# Reshaping a minibinder against a Bdellovibrio DUF4440 protein

A surface that mixes oily side chains with charges and exposed backbone poses a chemical problem: a binder must cover the nonpolar patches without stranding polar groups away from water. This site on a DUF4440 domain-containing protein from Bdellovibrio was such a surface, rich in methionine and bordered by polar residues.

Target sequence: MNAPNKEEILNLENRYWDAMKTKDVEAAVSLTKFPCTVTGPDGVRSIDEEQYRQMMSSMTSTDHFKDIEINEPQFTVLNDDAALLTYNIEVKGMKMLDVSTWVRENGKWVCAYHSENPLH

Starting binder: SVAERVFDEALDRLFDRAKDDGYVTVDEVADILIEAIEKFSKKSGSLSEERKEKIKSAVEDYAFKGSGDKGNVTFLEATFILALVMNDLQ

Backbone model:
Amino acid sequence: MNAPNKEEILNLENRYWDAMKTKDVEAAVSLTKFPCTVTGPDGVRSIDEEQYRQMMSSMTSTDHFKDIEINEPQFTVLNDDAALLTYNIEVKGMKMLDVSTWVRENGKWVCAYHSENPLH
Amino acid sequence: SVAERVFDEALDRLFDRAKDDGYVTVDEVADILIEAIEKFSKKSGSLSEERKEKIKSAVEDYAFKGSGDKGNVTFLEATFILALVMNDLQ
């Protein structure tokens, strides 16, 4: 009965992007399941909390993220405690396809998986 | 700081390289960082070959491995690799 809805998951994804845009390390960490799985063209990376904090703290500028908006979101319920969100972003004219998997653990939603790939 | 200026310069160069197809190679990430460091160096000439090799090895160590592909990474992955390598260089 407590399945997530699209608005709820979109709010979480937007909060995660807002944390990235403002370099709010604690907000980003609080929204992330560790280890977090990230995929790219050359493989899979499992990122633990210490690594993630180092990555966020080492970034000195977020200007490249400032105009990112979620476009054309598609929402898939997996079960009461899990959902997929797929969407497009644009970074200075470059379009990307993003996927996030959100899971609810101990009453709290965290992102367990993210991928991002260029759209041509 | 100098480190902040190097990082920001590296990101600008990274975006310029990635904007056409969304990817850069691992070698390009390393070259971009070297170029950014050299931009803010006061010394005539380039970094030593030994120093460049250490930077290239660090970039390769943080890149995703095991794919067998041509060593491509996305803009976002490259951003994180740069941040981690810069942290190691301090």

All structures and binding effects here were predicted, not measured, and could be mistaken. Each design was built on and compared with the reference, the best design up to that point. Residues belong to the binder unless labelled as the target's.

## Asp12Asn and Asp20Phe

Asp12Asn with Asp20Phe left predicted binding about unchanged and was not kept. Asp12 had only grazed target His64, and Asn12 found no steady partner. Phe20 merely brushed target His120, so its ring buried little.

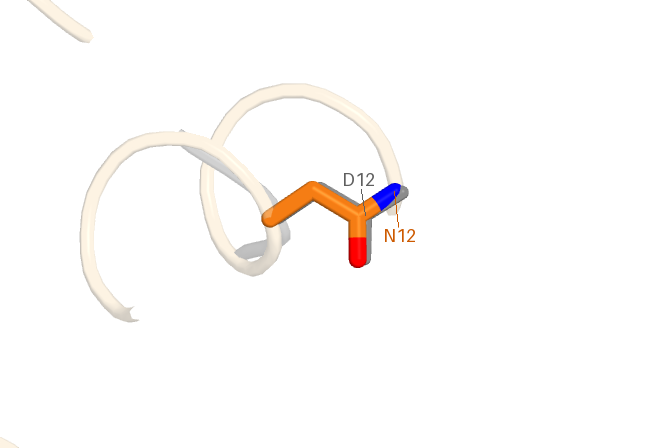
Asp12Asn, with the old binder overlaid on the new pose and no target residue near enough to draw; close-ups show old side chains gray, new ones orange and target residues blue. These views use one predicted model apiece and draw its polar contacts as dashes; only those that persist from model to model count as bonds in the text.

## Phe80Gln and Asn87Tyr

Phe80Gln with Asn87Tyr outperformed the start in silico and became the reference. In helix 4, Phe80 had lain against target Met20, Met55 and Met59. Gln80 retained target Met55 and hydrogen-bonded to target Arg45, suggesting that an amide suited this polar–nonpolar boundary. Tyr87 packed against target Gln54, which Asn87 had scarcely reached, and its backbone bonded to target Ser58. Either substitution could have helped.

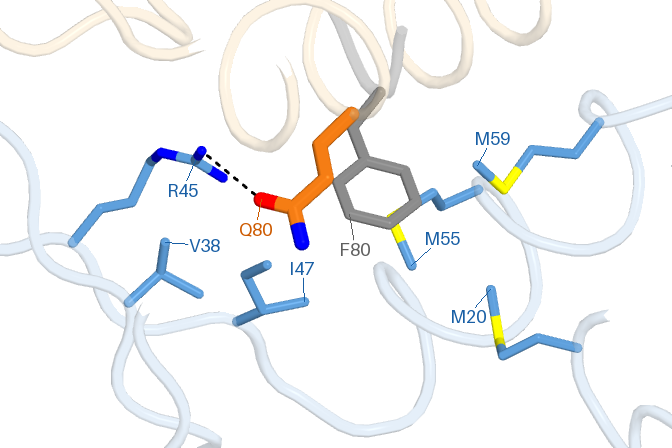
Phe80Gln among target Met20, Arg45, Met55 and Met59.

## Glu4Ala and Gln80His

Glu4Ala and Gln80His were together predicted to impair binding and were dropped. Ala4 lost Glu4's packing on target Thr60. His80 still touched target Met55, but its rigid ring did not reproduce the hydrogen bond to target Arg45.

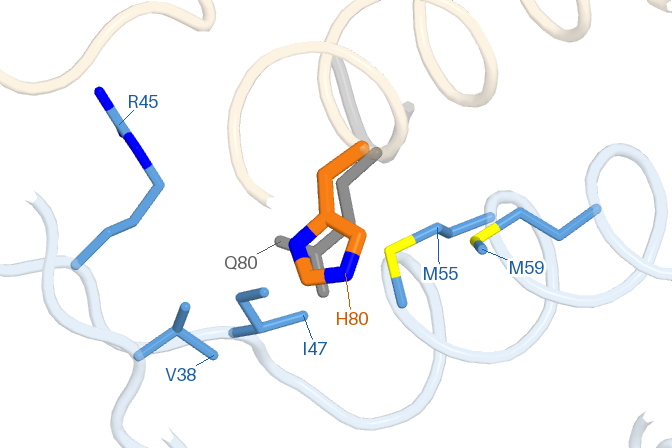
Gln80His near target Arg45 and Met55.

## Tyr23Arg and Tyr87Asn

Tyr23Arg with Tyr87Asn underperformed in silico and was discarded. Arg23, like the tyrosine, lay against target Pro41 and Pro118. Asn87 still met target Gln54, but the backbone bond to target Ser58 disappeared. Losing either aromatic ring may have mattered.

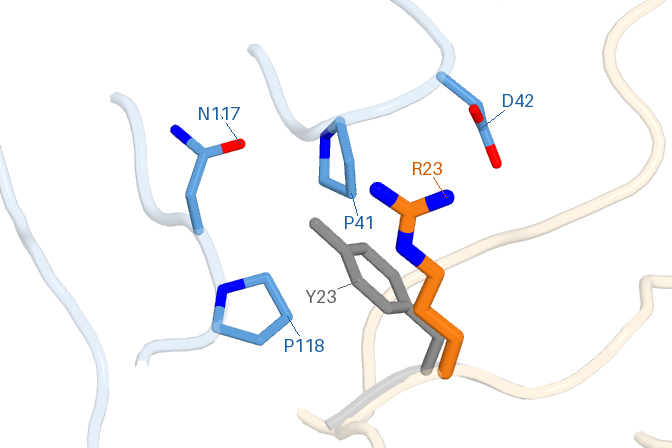
Tyr23Arg beside target Pro41 and Pro118.

## Asp21Lys and Gly71Ala

Asp21Lys and Gly71Ala were predicted to improve binding, giving a new reference. These loop positions only skimmed target Pro118 and Asp42, respectively, before and after. Nearby, Asn72 gained a hydrogen bond to target Asp42 and Thr74 to target Glu116, so the benefit may have been indirect.

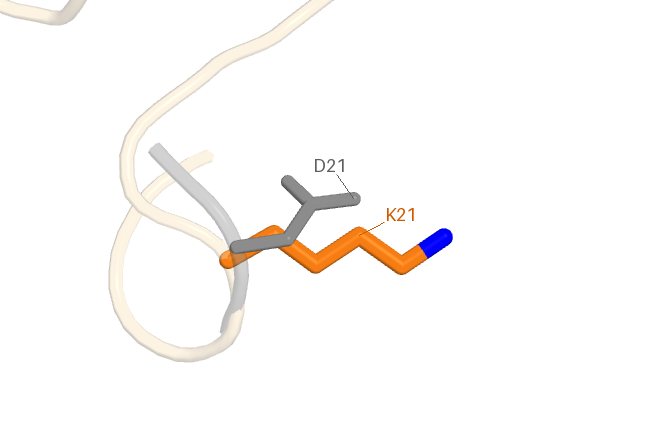
Asp21Lys, with no target residue near enough to draw.

## Leu11Glu and Ile81Leu

Leu11Glu with Ile81Leu performed much like the reference in silico and was not adopted. Glu11 preserved leucine's packing on target His64 and added a hydrogen bond, while position 81 lost a glancing contact with target Arg45.

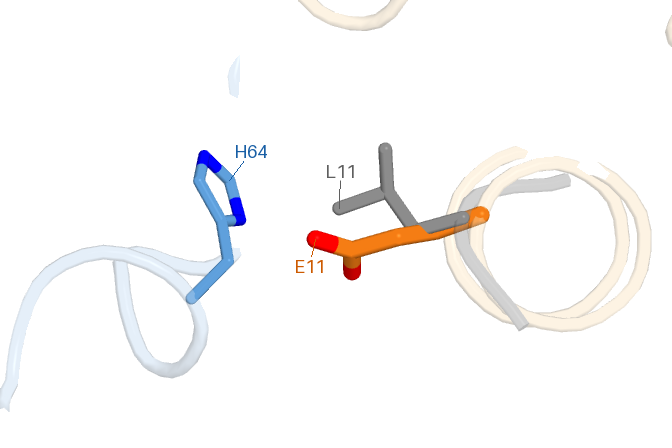
Leu11Glu beside target His64.

## Gly22Asn and Asn72Thr

Gly22Asn with Asn72Thr was predicted to impair binding severely and was rejected. Asn22 packed on target Met94, Met96 and Pro118, which glycine had barely reached. However, Thr72 lost Asn72's hydrogen bonds to target Asp42, and Thr74 left target Glu116. Glycine permits unusual backbone angles, so replacing it may also have strained the loop.

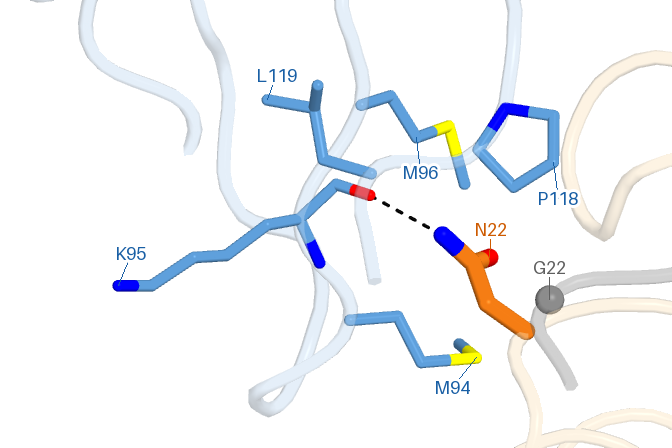
Gly22Asn near target Met94, Met96 and Pro118.

## Leu76Ile and Gln80Met

Leu76Ile with Gln80Met underperformed in silico and was set aside. Ile76 occupied leucine's pocket of target Trp17, Phe65, Val91 and Glu116. Met80 kept target Met55 but lacked an amide to bond with target Arg45, making it the likelier cause.

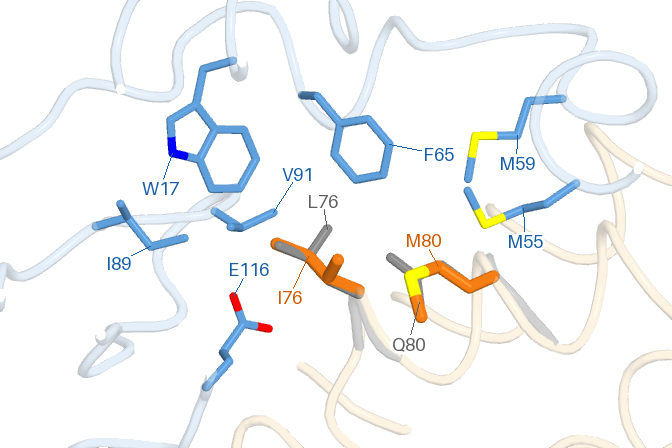
Leu76Ile and Gln80Met with target Trp17, Met55, Phe65 and Val91.

## Gln80Met and Tyr87Phe

Gln80Met with Tyr87Phe was predicted to impair binding and was not retained. Phe87 preserved tyrosine's contacts. Met80 added packing on target Val38 and Ile47 but gave up the bond to target Arg45, and Thr74 lost target Glu116. Extra nonpolar contact apparently did not compensate.

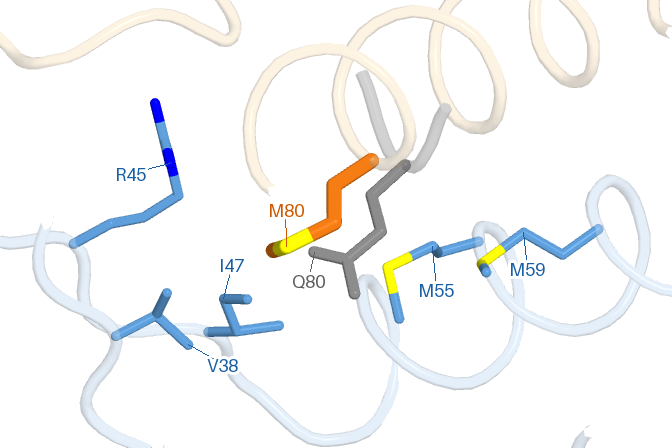
Gln80Met among target Val38, Arg45, Ile47 and Met55.

## Phe75Pro and Glu77Gln

Phe75Pro with Glu77Gln outperformed the reference in silico and replaced it. Phe75 had spread over target His64, Val91, Lys92 and Met94; compact Pro75 sat on target Met94 and Met96, at the start of helix 4, where proline is readily accommodated. Position 77's hydrogen bond moved from the backbone of target Gly40 to that of Thr39. Removing its charge near target Glu116 may also have helped.

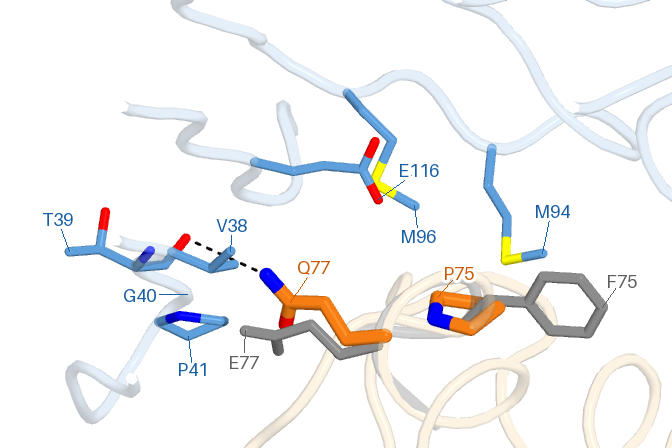
Phe75Pro and Glu77Gln with target Thr39, Gly40, Met94, Met96 and Glu116.

## Leu11Tyr, Gly22Met and Ala83Leu

Leu11Tyr, Gly22Met and Ala83Leu together underperformed badly in silico and were discarded. Tyr11 added a hydrogen bond to target His64's backbone, Met22 packed on target Met94, Pro118 and His120, and Leu83 kept alanine's partners. These contacts did not explain the decline, although both designs replacing Gly22 fared very poorly.

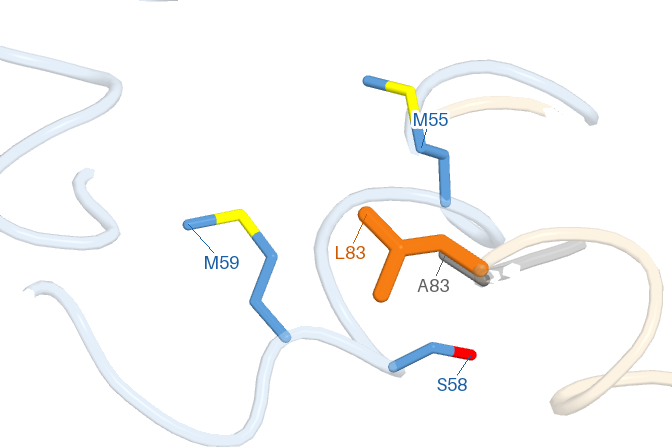
Ala83Leu against target Met55, Ser58 and Met59.

## Lys56Arg and Leu76Ile

Lys56Arg with Leu76Ile made no clear difference to predicted binding, so the reference stood. Neither residue at 56 steadily touched the target. Ile76 stayed in its pocket but lost target Ile68. Gln80's bond to target Arg45 also vanished, suggesting it was not indispensable.

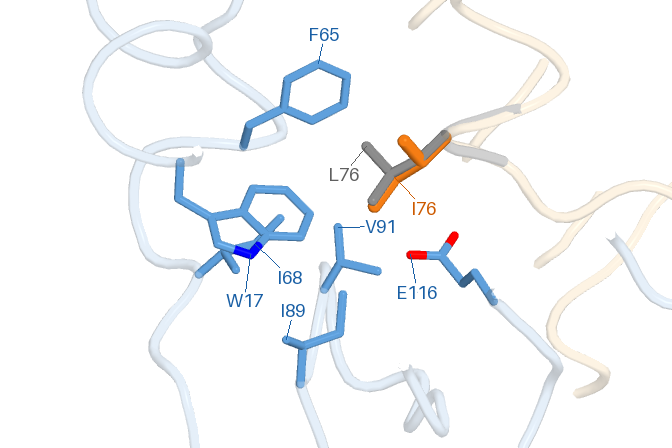
Leu76Ile near target Trp17, Phe65 and Ile68.

## Ala63Gly and Ile81Ala

Ala63Gly with Ile81Ala roughly matched the reference in silico and was not kept. Both original side chains had only brushed target Arg45. Ala81 withdrew, while the backbones of Gly63 and Asp61 bonded to that arginine, perhaps offsetting the loss of Gln80's bond.

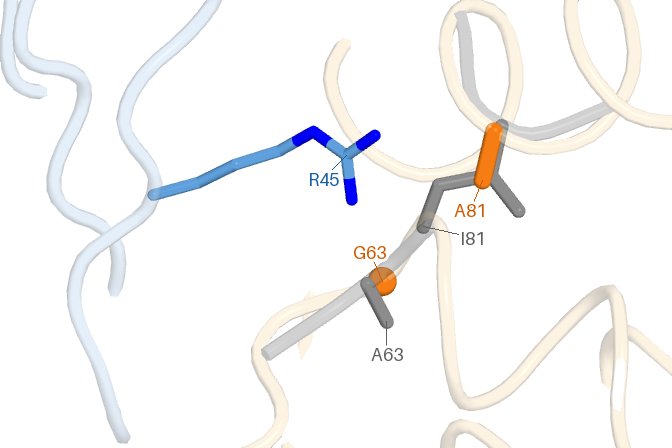
Ala63Gly and Ile81Ala around target Arg45.

## Asn72Ser and Gln80Leu

Asn72Ser with Gln80Leu was predicted to impair binding and was dropped. Ser72 preserved the hydrogen bonds to target Asp42, with less packing. Leu80 touched target Met55 but could not bond to target Arg45, again hinting that glutamine suited this position.

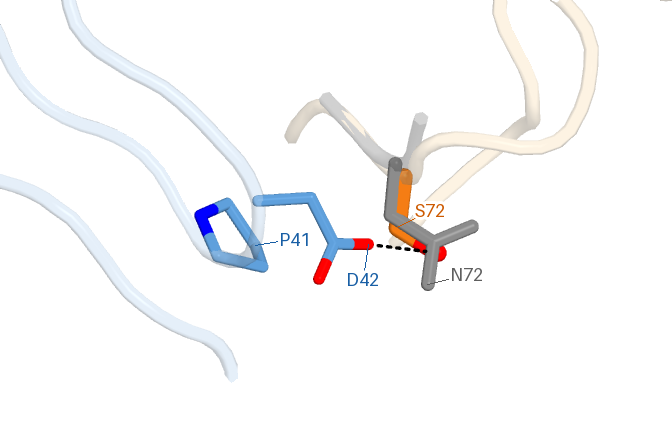
Asn72Ser beside target Pro41 and Asp42.

## Tyr23Val, Tyr62His and Leu76Ile

Tyr23Val, Tyr62His and Leu76Ile were jointly predicted to improve binding and formed the next reference. Val23 still packed on target Pro118, His62 kept the backbone bond to target Arg45, and Ile76 exchanged target Ile68 for Val91. Lys65 gained a backbone pairing with target Val44, and Thr79 reached target Met59. No single substitution could be credited.

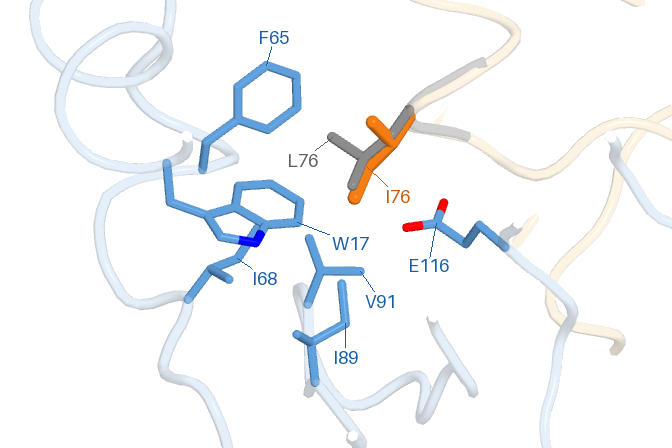
Leu76Ile among target Trp17, Phe65, Ile68 and Val91.

## Phe64Gly, Asn72Arg and Thr79Val

Phe64Gly, Asn72Arg and Thr79Val left predicted binding essentially level and were not adopted. Gly64 surrendered the ring's broad packing on the target strands around Val38 and Arg45. Arg72 formed a salt bridge with target Asp42, possibly compensating, while Val79 kept threonine's contacts with target Met59 and Phe65.

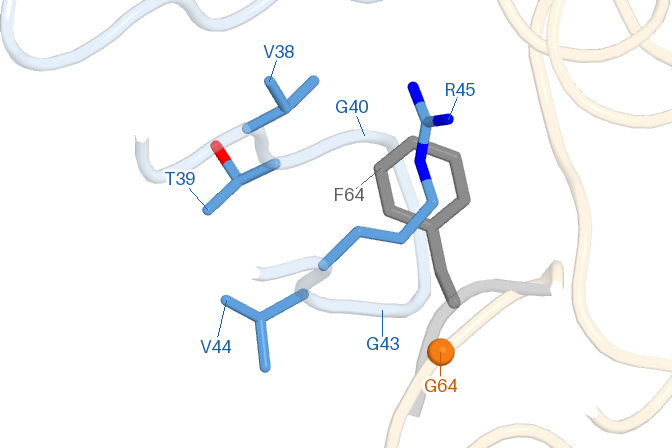
Phe64Gly beside target Val38, Val44 and Arg45.

## Phe7Leu and Gln77Asn

Phe7Leu with Gln77Asn underperformed in silico and was rejected. Leu7 barely reached target Met59, on which Phe7 had rested. Asn77, a methylene shorter than glutamine, lost the hydrogen bonding to the target backbone at Thr39 and Glu116. Both positions seemed to need reach.

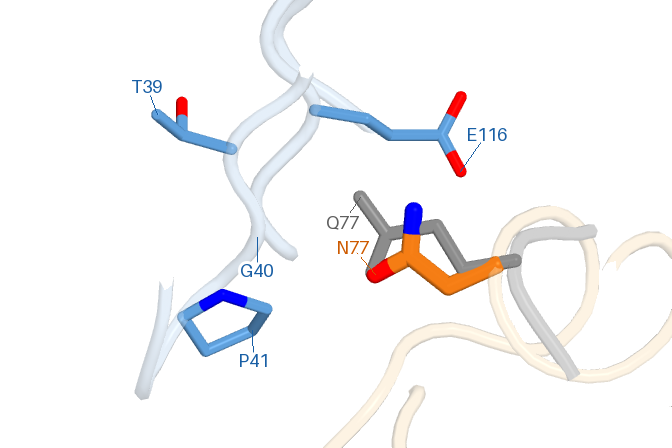
Gln77Asn near target Thr39 and Glu116.

## Asp12Leu and Pro75Leu

Asp12Leu with Pro75Leu was predicted to impair binding and was discarded. Leu12 lost aspartate's hydrogen bond to target His64. Leu75 added target Val91 to proline's partners, but Phe15 left target Met94. Proline's rigidity may have been worth more than extra packing.

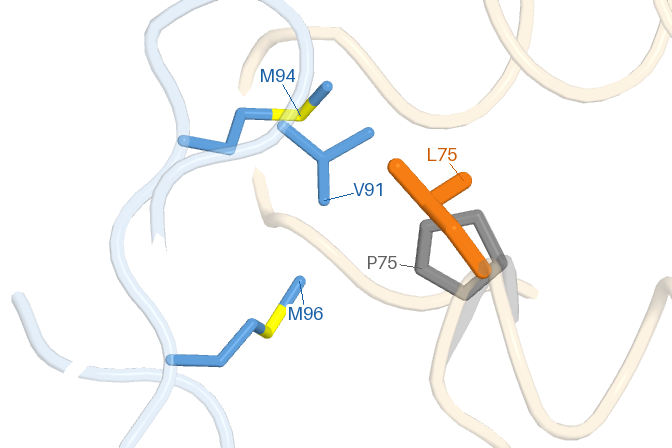
Pro75Leu against target Val91, Met94 and Met96.

## Asn72Gln and Tyr87Phe

Asn72Gln with Tyr87Phe tied approximately with the reference in silico and was not kept. Gln72 retained its backbone bond to target Asp42 but lost the side-chain bond. Phe87 still packed on target Gln54, suggesting that tyrosine's hydroxyl was dispensable.

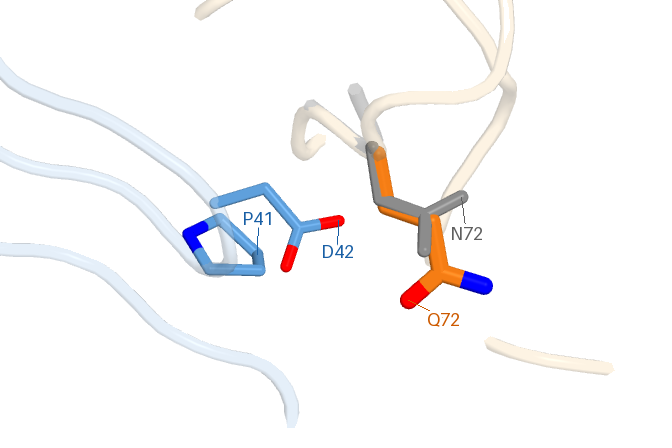
Asn72Gln beside target Pro41 and Asp42.

## What the predictions favored

The best design carried Asp21Lys, Tyr23Val, Tyr62His, Gly71Ala, Phe75Pro, Leu76Ile, Glu77Gln, Phe80Gln and Asn87Tyr. It far outperformed the start in silico, with a confidently modelled interface.

Final binder: SVAERVFDEALDRLFDRAKDKGVVTVDEVADILIEAIEKFSKKSGSLSEERKEKIKSAVEDHAFKGSGDKANVTPIQATQILALVMYDLQ

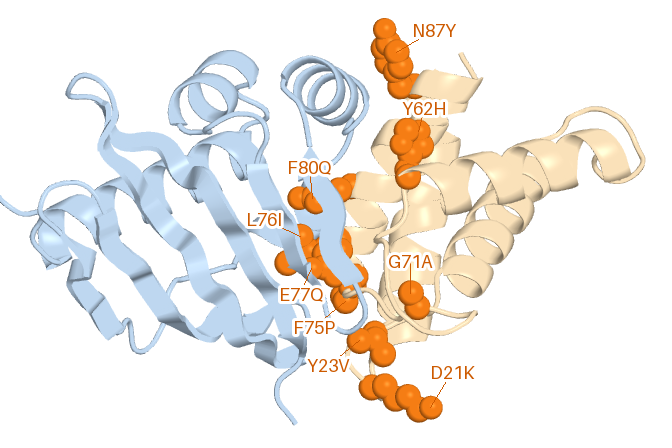
The final complex, with the target pale blue, the binder pale orange and substituted side chains as orange spheres.

Substitutions always came in groups, so individual preferences remained inferences. Helix 4 carried much of the interface. The predictions favored proline at 75 against target Met94 and Met96, leucine or isoleucine at 76 against target Trp17 and Phe65, and an aromatic ring at 87 against target Gln54. They favored glutamine at 77, reaching the target backbone, and at 80, beside target Met55, although the final model lacked Gln80's bond to target Arg45.

Outside that helix, they favored keeping Phe7 on target Met59, a polar residue at 12 near target His64, and a residue at 72 whose backbone still bonded to target Asp42. They argued against replacing Gly22, shortening Gln77 or placing methionine, leucine or histidine at 80, even where a replacement added contact.